Scientist: The target is an integrase SAM-like N-terminal domain-containing protein from Actinomycetes.

Target sequence: MHLDPEPAVLEAMLEGWALQQRTRFLRESTINPRIALVRRLARFTNEYPWQWDPAEVEAFFDDLRTRRPGRPLAVSTARNYQNDLRLFFEYITDTRYGWPSACNERFGRVPVQLLHEWNTITHTSEYEGAAERRPAHLRRSPSALRRRRRPRRGDPHTTTQGFARGAS

Starting minibinder: MSEFEKNLKEIKDEVKNIEYLEEEDAKHLLGRLLYLGDSYLAEGGIISEDNKKLMEELEKKIEEHIEKVKKEKEKAQ

Computed backbone of the complex, before any changes:
């Protein structure tokens, strides 16, 4: 049980997303790793979903791809992770579930979609310059390092009062 | 090659390097495999006996690796 509004809202988001997926008849073995992936990103950034920016997501994927020397994460695996995070952000930005309003009222920030063509693998072959400019997209690595390590907030697990939807 | 078989091949290729996957990555790979099968069947697809066998073998190998890494992680802590 979380007493802080930030972790309480994150937990409610994850519970709601899991429920949405169960309603679509996805199994726990598919749902649980998706939930865990969002938690991995939260641990990496030490922030909450409504606070993240694209550079932090880019830094996360750079870390995943480089954490094992000589054994980078497979491109298809990275593509699937990006897709799962995109689905999470589709869920929490969908006004029908009330998350943007709740985050705005409690925190003055709303979650936004952070996975786009310019920072994901899914469209590299479709860009007119993809074959020409793949090396140029290496700018992500040098620029993202500075931004992904900037501490802007303390521990994302601070305790607060329960949030109405997240009180479950 | 169908989209189903292409995706299955990608998972098979990742399993070739299973020993290098961390626990969370292996769990995600398992979820990908199962979702591939579930979604294909839900769309009316038919999975050949050869592909069923392959998918079962991949599932078992991924599950065994997850248990191995979990056990090693517990010992290190």
């Amino acid at each position: 049980m979380h007493l802080d509004p930030e972790p309480a809202v994150l937990e409610a988001m994850l519970e709601g997303w899991a429920l949405q997926q169960r309603t679509r008849f996805l199994r726990e073995s598919t749902i649980n790793p998706r939930i865990a992936l969002v938690r991995r990103l939260a641990r990496f950034t030490n922030e909450y979903p409504w606070q993240w920016d694209p550079a932090e997501v880019e830094a996360f994927f750079d870390d995943l791809r480089t954490r094992r020397p000589g054994r980078p994460l497979a491109v298809s695996t990275a593509r699937n992770y990006q897709n799962d995070l995109r689905l999470f952000f589709e869920y929490i930005t969908d006004t029908r579930y009330g998350w943007p309003s709740a985050c705005n009222e409690r925190f003055g920030r709303v979650p936004v979609q952070l996975l786009h063509e310019w920072n994901t693998i899914t469209h590299t072959s479709e860009y007119e310059g993809a074959a020409e400019r793949r090396p140029a997209h290496l700018r992500r690595s040098p620029s993202a390092l500075r931004r992904r390590r900037r501490p802007r907030r303390g521990d994302p697990h601070t305790t607060t009062q329960g949030f109405a939807r997240g009180a479950s | 090659m169908s989209e189903f078989e292409k995706n299955l091949k990608e998972i098979k290729d990742e399993v070739k390097n299973i020993e290098y996957l961390e626990e969370e990555d292996a769990k995600h790979l398992l979820g990908r495999l199962l979702y591939l099968g579930d979604s294909y069947l839900a769309e009316g697809g038919i999975i050949s006996e050869d592909n069923k066998k392959l998918m079962e073998e991949l599932e078992k190998k991924i599950e065994e690796h997850i248990e191995k890494v979990k056990k090693e992680k517990e010992k290190a802590q």

Colleague: All structures and binding effects here are computed predictions, not laboratory measurements.

Scientist: What does R32V do in the binder's second helix?

Colleague: Predicted binding is reduced. Arg32 hydrogen-bonds to the target's Thr77 and rests against Asn80. Valine keeps only the Asn80 contact, so a long, polar side chain probably suits this spot better.

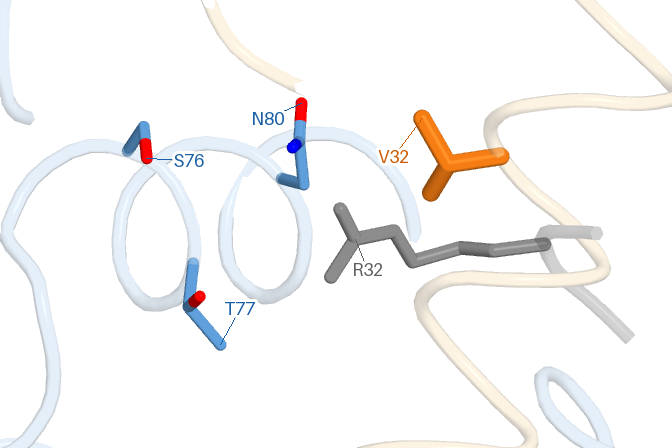
R32V near the target's Ser76, Thr77 and Asn80, with the old side chain gray, the new one orange and target residues blue. The close-ups each come from a single predicted structure, whose polar contacts are dashed; the discussion ignores those that don't recur across predictions.

Scientist: And E22D, in the loop between the first two helices?

Colleague: The modelled interaction gets stronger, and this mutant becomes the parent. The shorter acid shifts its salt bridge from the target's Arg67 to Arg68. The binder's Asp25 also pairs with Arg68, and its Glu3 gains a hydrogen bond to the target's His123, so the benefit may come from a broader adjustment in fit.

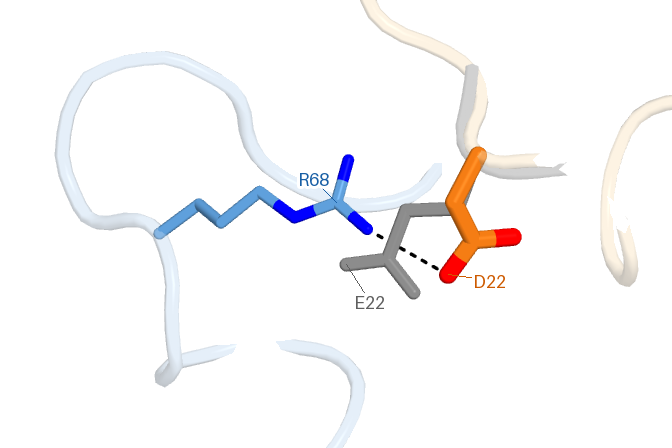
E22D and the target's Arg68, with the old binder laid onto the new pose.

Scientist: What about K27P, early in the second helix?

Colleague: It is predicted to bind more tightly, so the parent now carries E22D+K27P. Lysine and proline both just graze the target's Ser29 and Pro33, though the binder's Arg32 gains contact with the target's Ser76. Local contacts explain little. Proline may steady the start of the helix, or losing a positive charge may help against this arginine-rich surface.

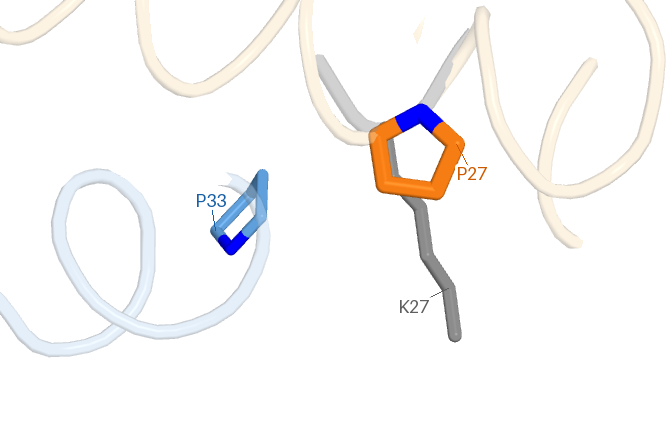
K27P beside the target's Pro33.

Scientist: How does E10V fare in the first helix?

Colleague: It is far less likely to bind, by the model. Glu10 lies against the target's Ser76, forms a salt bridge with Arg79 and hydrogen-bonds to His123. Valine can make neither polar interaction and only brushes Ser76, while the binder's Arg32 also loses its packing there. The lost charge pairing is a plausible cause.

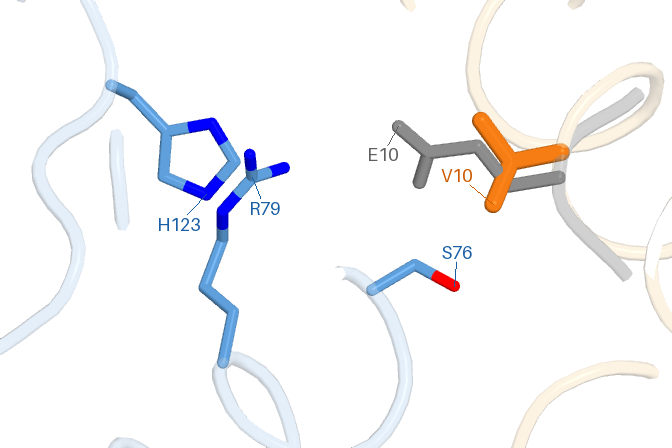
E10V with the target's Ser76, Arg79 and His123.

Scientist: What happens with E24W, near the start of the second helix?

Colleague: Predicted binding is essentially unchanged, and the parent stays. Glu24 forms salt bridges with the target's Arg40 and Arg43. Tryptophan gives these up, and the binder's Asp25 loses its own bridge to Arg40. The ring still lies against Arg40, however, and contact between an aromatic face and arginine may compensate.

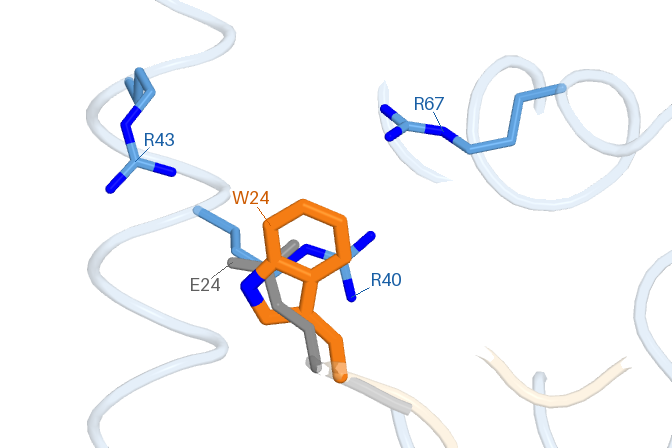
E24W with the target's Arg40, Arg43 and Arg67.

Scientist: And N7Q, in the first helix?

Colleague: The modelled interaction stays about the same, so the substitution is not kept. Asn7 only skims the target's Arg79 and His123, and glutamine finds no lasting partner. A hydrogen bond from the binder's Asn17 to the target's Arg71 disappears with no evident cost. Position 7 seems peripheral.

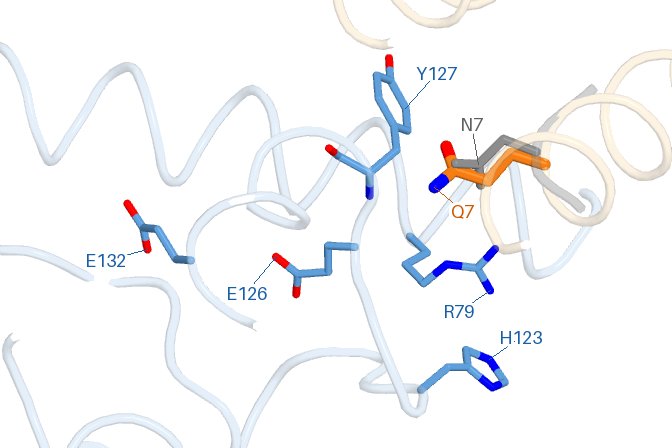
N7Q with the target's Arg79, His123, Glu126, Tyr127 and Glu132.

Scientist: What does G31Q do, midway along the second helix?

Colleague: It is expected to reduce affinity. Gly31 hydrogen-bonds through its backbone to the target's Thr30. Glutamine instead presses against Thr30 and Pro33 and hydrogen-bonds to Asn80 and Asp84, while the binder's Glu14 reaches the target's Ala74. But the binder's His28 loses its bond to Asp84, and its Tyr35 leaves Thr30. The added bulk appears to displace better contacts than it makes.

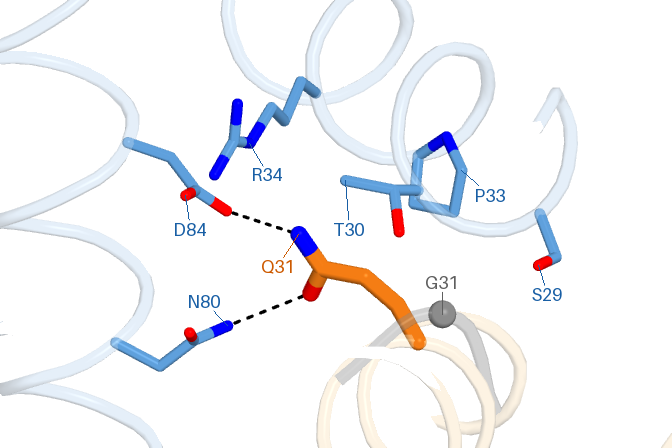
G31Q among the target's Ser29, Thr30, Pro33, Arg34, Asn80 and Asp84.

Scientist: Back in the first helix, what about E10D?

Colleague: Predicted binding holds roughly level, and the parent keeps Glu10. Aspartate preserves the contact with the target's Ser76 and the salt bridge to Arg79, but not the bond to His123. Set beside the valine mutant, this suggests that the acid facing Arg79 matters and the His123 bond is dispensable.

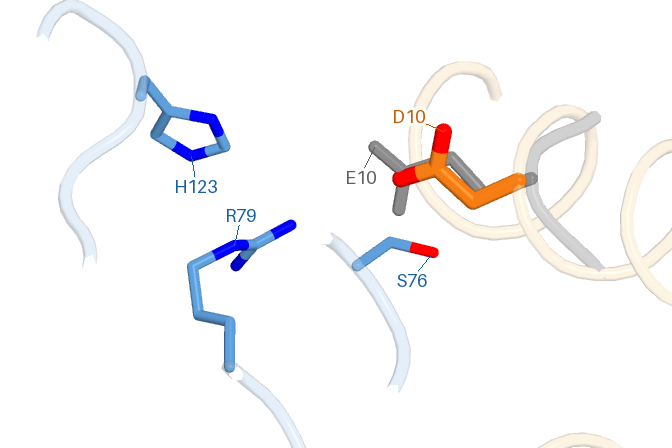
E10D with the target's Ser76, Arg79 and His123.

Scientist: How does L34E do, further along the second helix?

Colleague: The modelled interaction gets weaker. Leu34 rests against the target's Arg27. Glutamate keeps that contact and adds a salt bridge to it and a hydrogen bond to Ser29, while the binder's Arg32 loses its packing against Ser76. The local gains don't explain the decline. Perhaps leucine's nonpolar surface fits the arginine's stem better, especially as the binder's Asp38 already pairs with its charge.

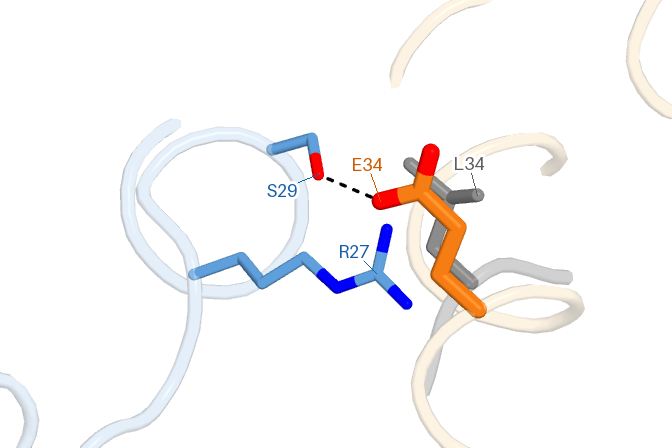
L34E with the target's Arg27 and Ser29.

Scientist: And E24K, in the same helix?

Colleague: Predicted binding is sharply reduced, and the model cannot place the binder reliably, so there are no new contacts to interpret. Lysine would put a positive charge where Glu24 pairs with the target's Arg40 and Arg43. Since neutral tryptophan is tolerated, repulsion is a likelier cause than the missing salt bridges alone.

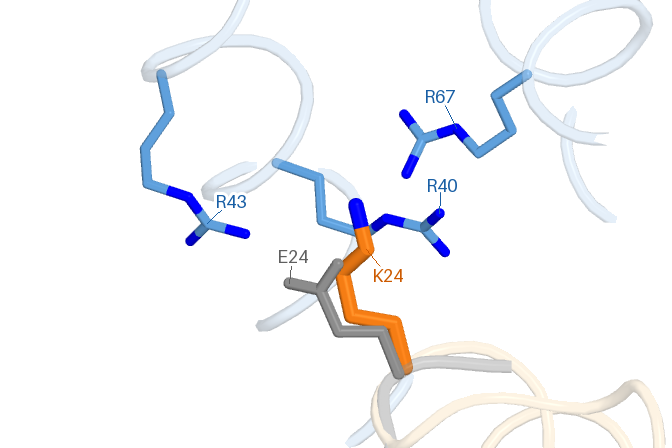
E24K laid onto the parent's pose, with the target's Arg40, Arg43 and Arg67.

Scientist: What about D22S, in the loop?

Colleague: That mutant is predicted to bind much more weakly. In the current parent, Asp22 has only a glancing contact, with the target's Arg67. Serine makes no persistent contact, and the binder's Arg32 loses a hydrogen bond to the target's Ser76. These small changes hardly account for the drop. The negative charge may attract nearby arginines without a fixed partner, or aspartate may help shape the loop.

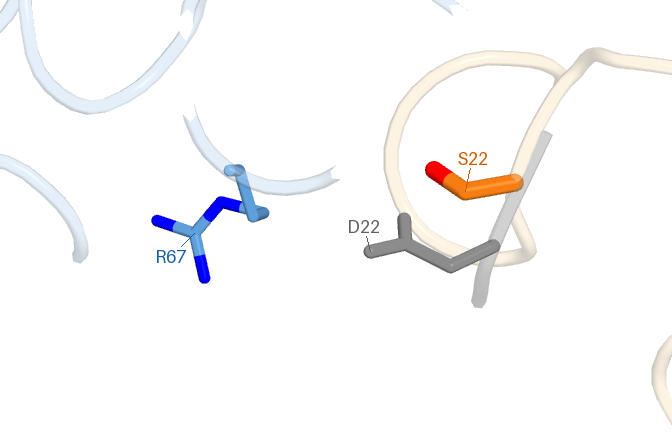
D22S near the target's Arg67.

Scientist: And next door in the loop, L21P?

Colleague: It is expected to reduce affinity greatly. Leu21 only grazes the target's Arg68, whereas proline sits against it. The binder's Glu14 gains contact with the target's Ala74, and its Asp22 pairs with Arg40. Yet the binder's Asn17 and Tyr20 both let go of Arg71, and its Arg32 loses the bond to Ser76. Proline restricts the backbone and probably reshapes the loop, shifting its neighbors.

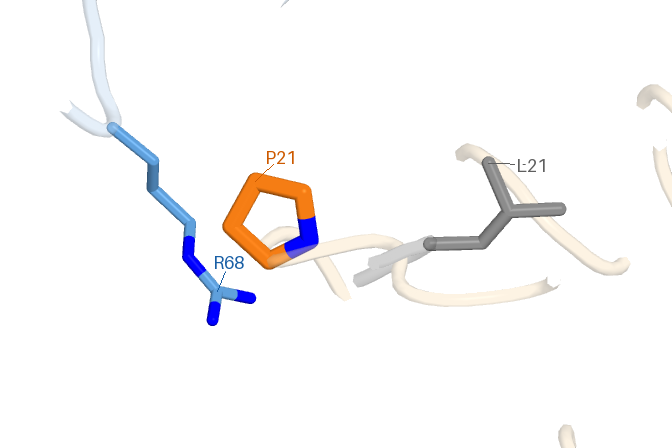
L21P and the target's Arg68, with the old binder laid onto the new pose.

Scientist: What does D38S do, late in the second helix?

Colleague: The modelled interaction gets far weaker. Asp38 forms a salt bridge with the target's Arg27, and uncharged serine holds on to nothing. The binder's Leu34 also loses Arg27, and its Asn17 loses the bond to Arg71. The acid seems to hold Arg27 where the leucine can meet it.

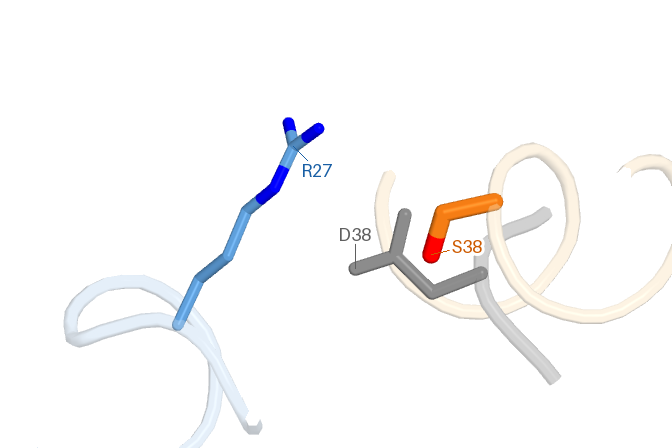
D38S near the target's Arg27.

Scientist: How about H28N, earlier in that helix?

Colleague: By the model, it is less likely to bind. His28 nestles against the target's Pro33, Leu37 and Tyr81 and hydrogen-bonds to Asp84. Asparagine retains only Tyr81 and bonds to Asn80 instead. The binder's Glu24 gains a bridge to Arg67, but its Asn17 loses the Arg71 bond and its Arg32 the Ser76 packing. The smaller amide probably fills this partly nonpolar site less well than the ring.

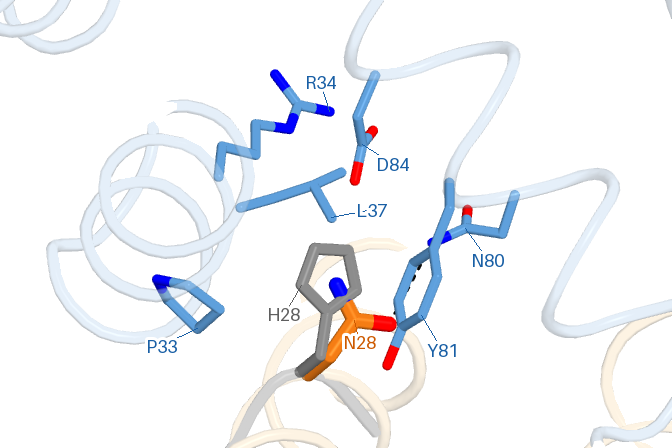
H28N among the target's Pro33, Arg34, Leu37, Asn80, Tyr81 and Asp84.

Scientist: And D25Y, near that helix's start?

Colleague: Predicted binding is greatly reduced, and the model settles on no trustworthy arrangement. Asp25 forms a salt bridge with the target's Arg40 and a hydrogen bond with Tyr81. Tyrosine removes the charge and adds considerable bulk, and either could be responsible.

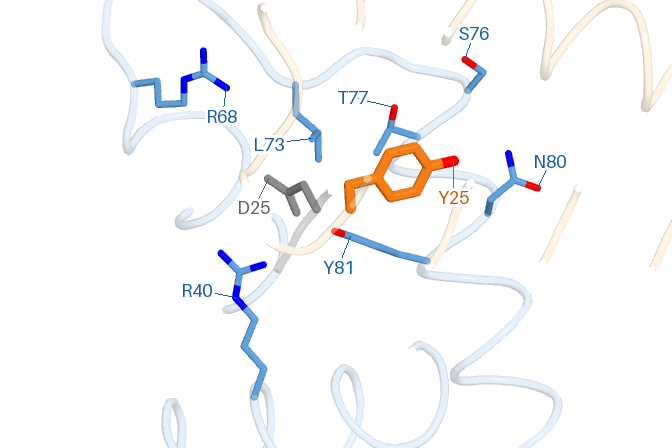
D25Y with the target's Arg40, Arg68, Leu73, Ser76, Thr77, Asn80 and Tyr81.

Scientist: Which design comes out best overall?

Colleague: The one carrying E22D+K27P. It is predicted to bind far more tightly than the starting design, with a confidently modelled interface.

Final sequence: MSEFEKNLKEIKDEVKNIEYLDEEDAPHLLGRLLYLGDSYLAEGGIISEDNKKLMEELEKKIEEHIEKVKKEKEKAQ

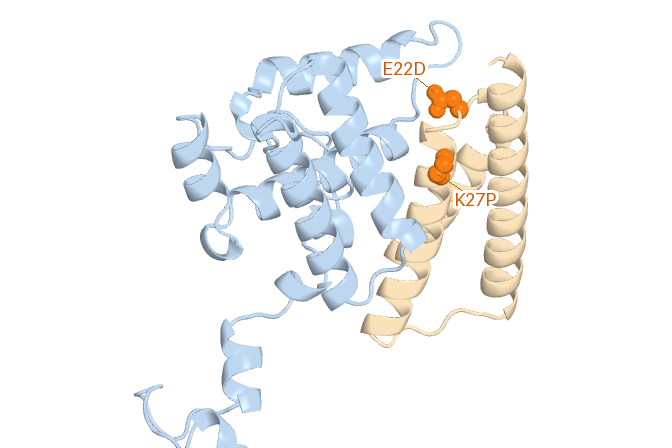
The final complex, with the target pale blue, the binder pale orange and side chains that differ from the start as orange spheres.

Scientist: So what does this target want from a binder?

Colleague: The predictions favor well-placed acids facing its arginines: glutamate or aspartate at binder position 10 for Arg79, Asp25 for Arg40, Asp38 for Arg27, and Asp22 near Arg67 and Arg68. Along the second helix, they favor Pro27 near the start, the His28 ring reaching Asp84, tiny Gly31 against Thr30, long polar Arg32 at Ser76 and Thr77, and nonpolar Leu34 against Arg27.

Position 7 accepts either amide, and position 24 accepts glutamate or tryptophan. The predictions argue against a positive charge at 24, proline at 21, bulk at 31, and neutral replacements for the acids at 10, 22, 25 and 38. Extra polar contacts, as at 31 and 34, do not by themselves improve predicted binding.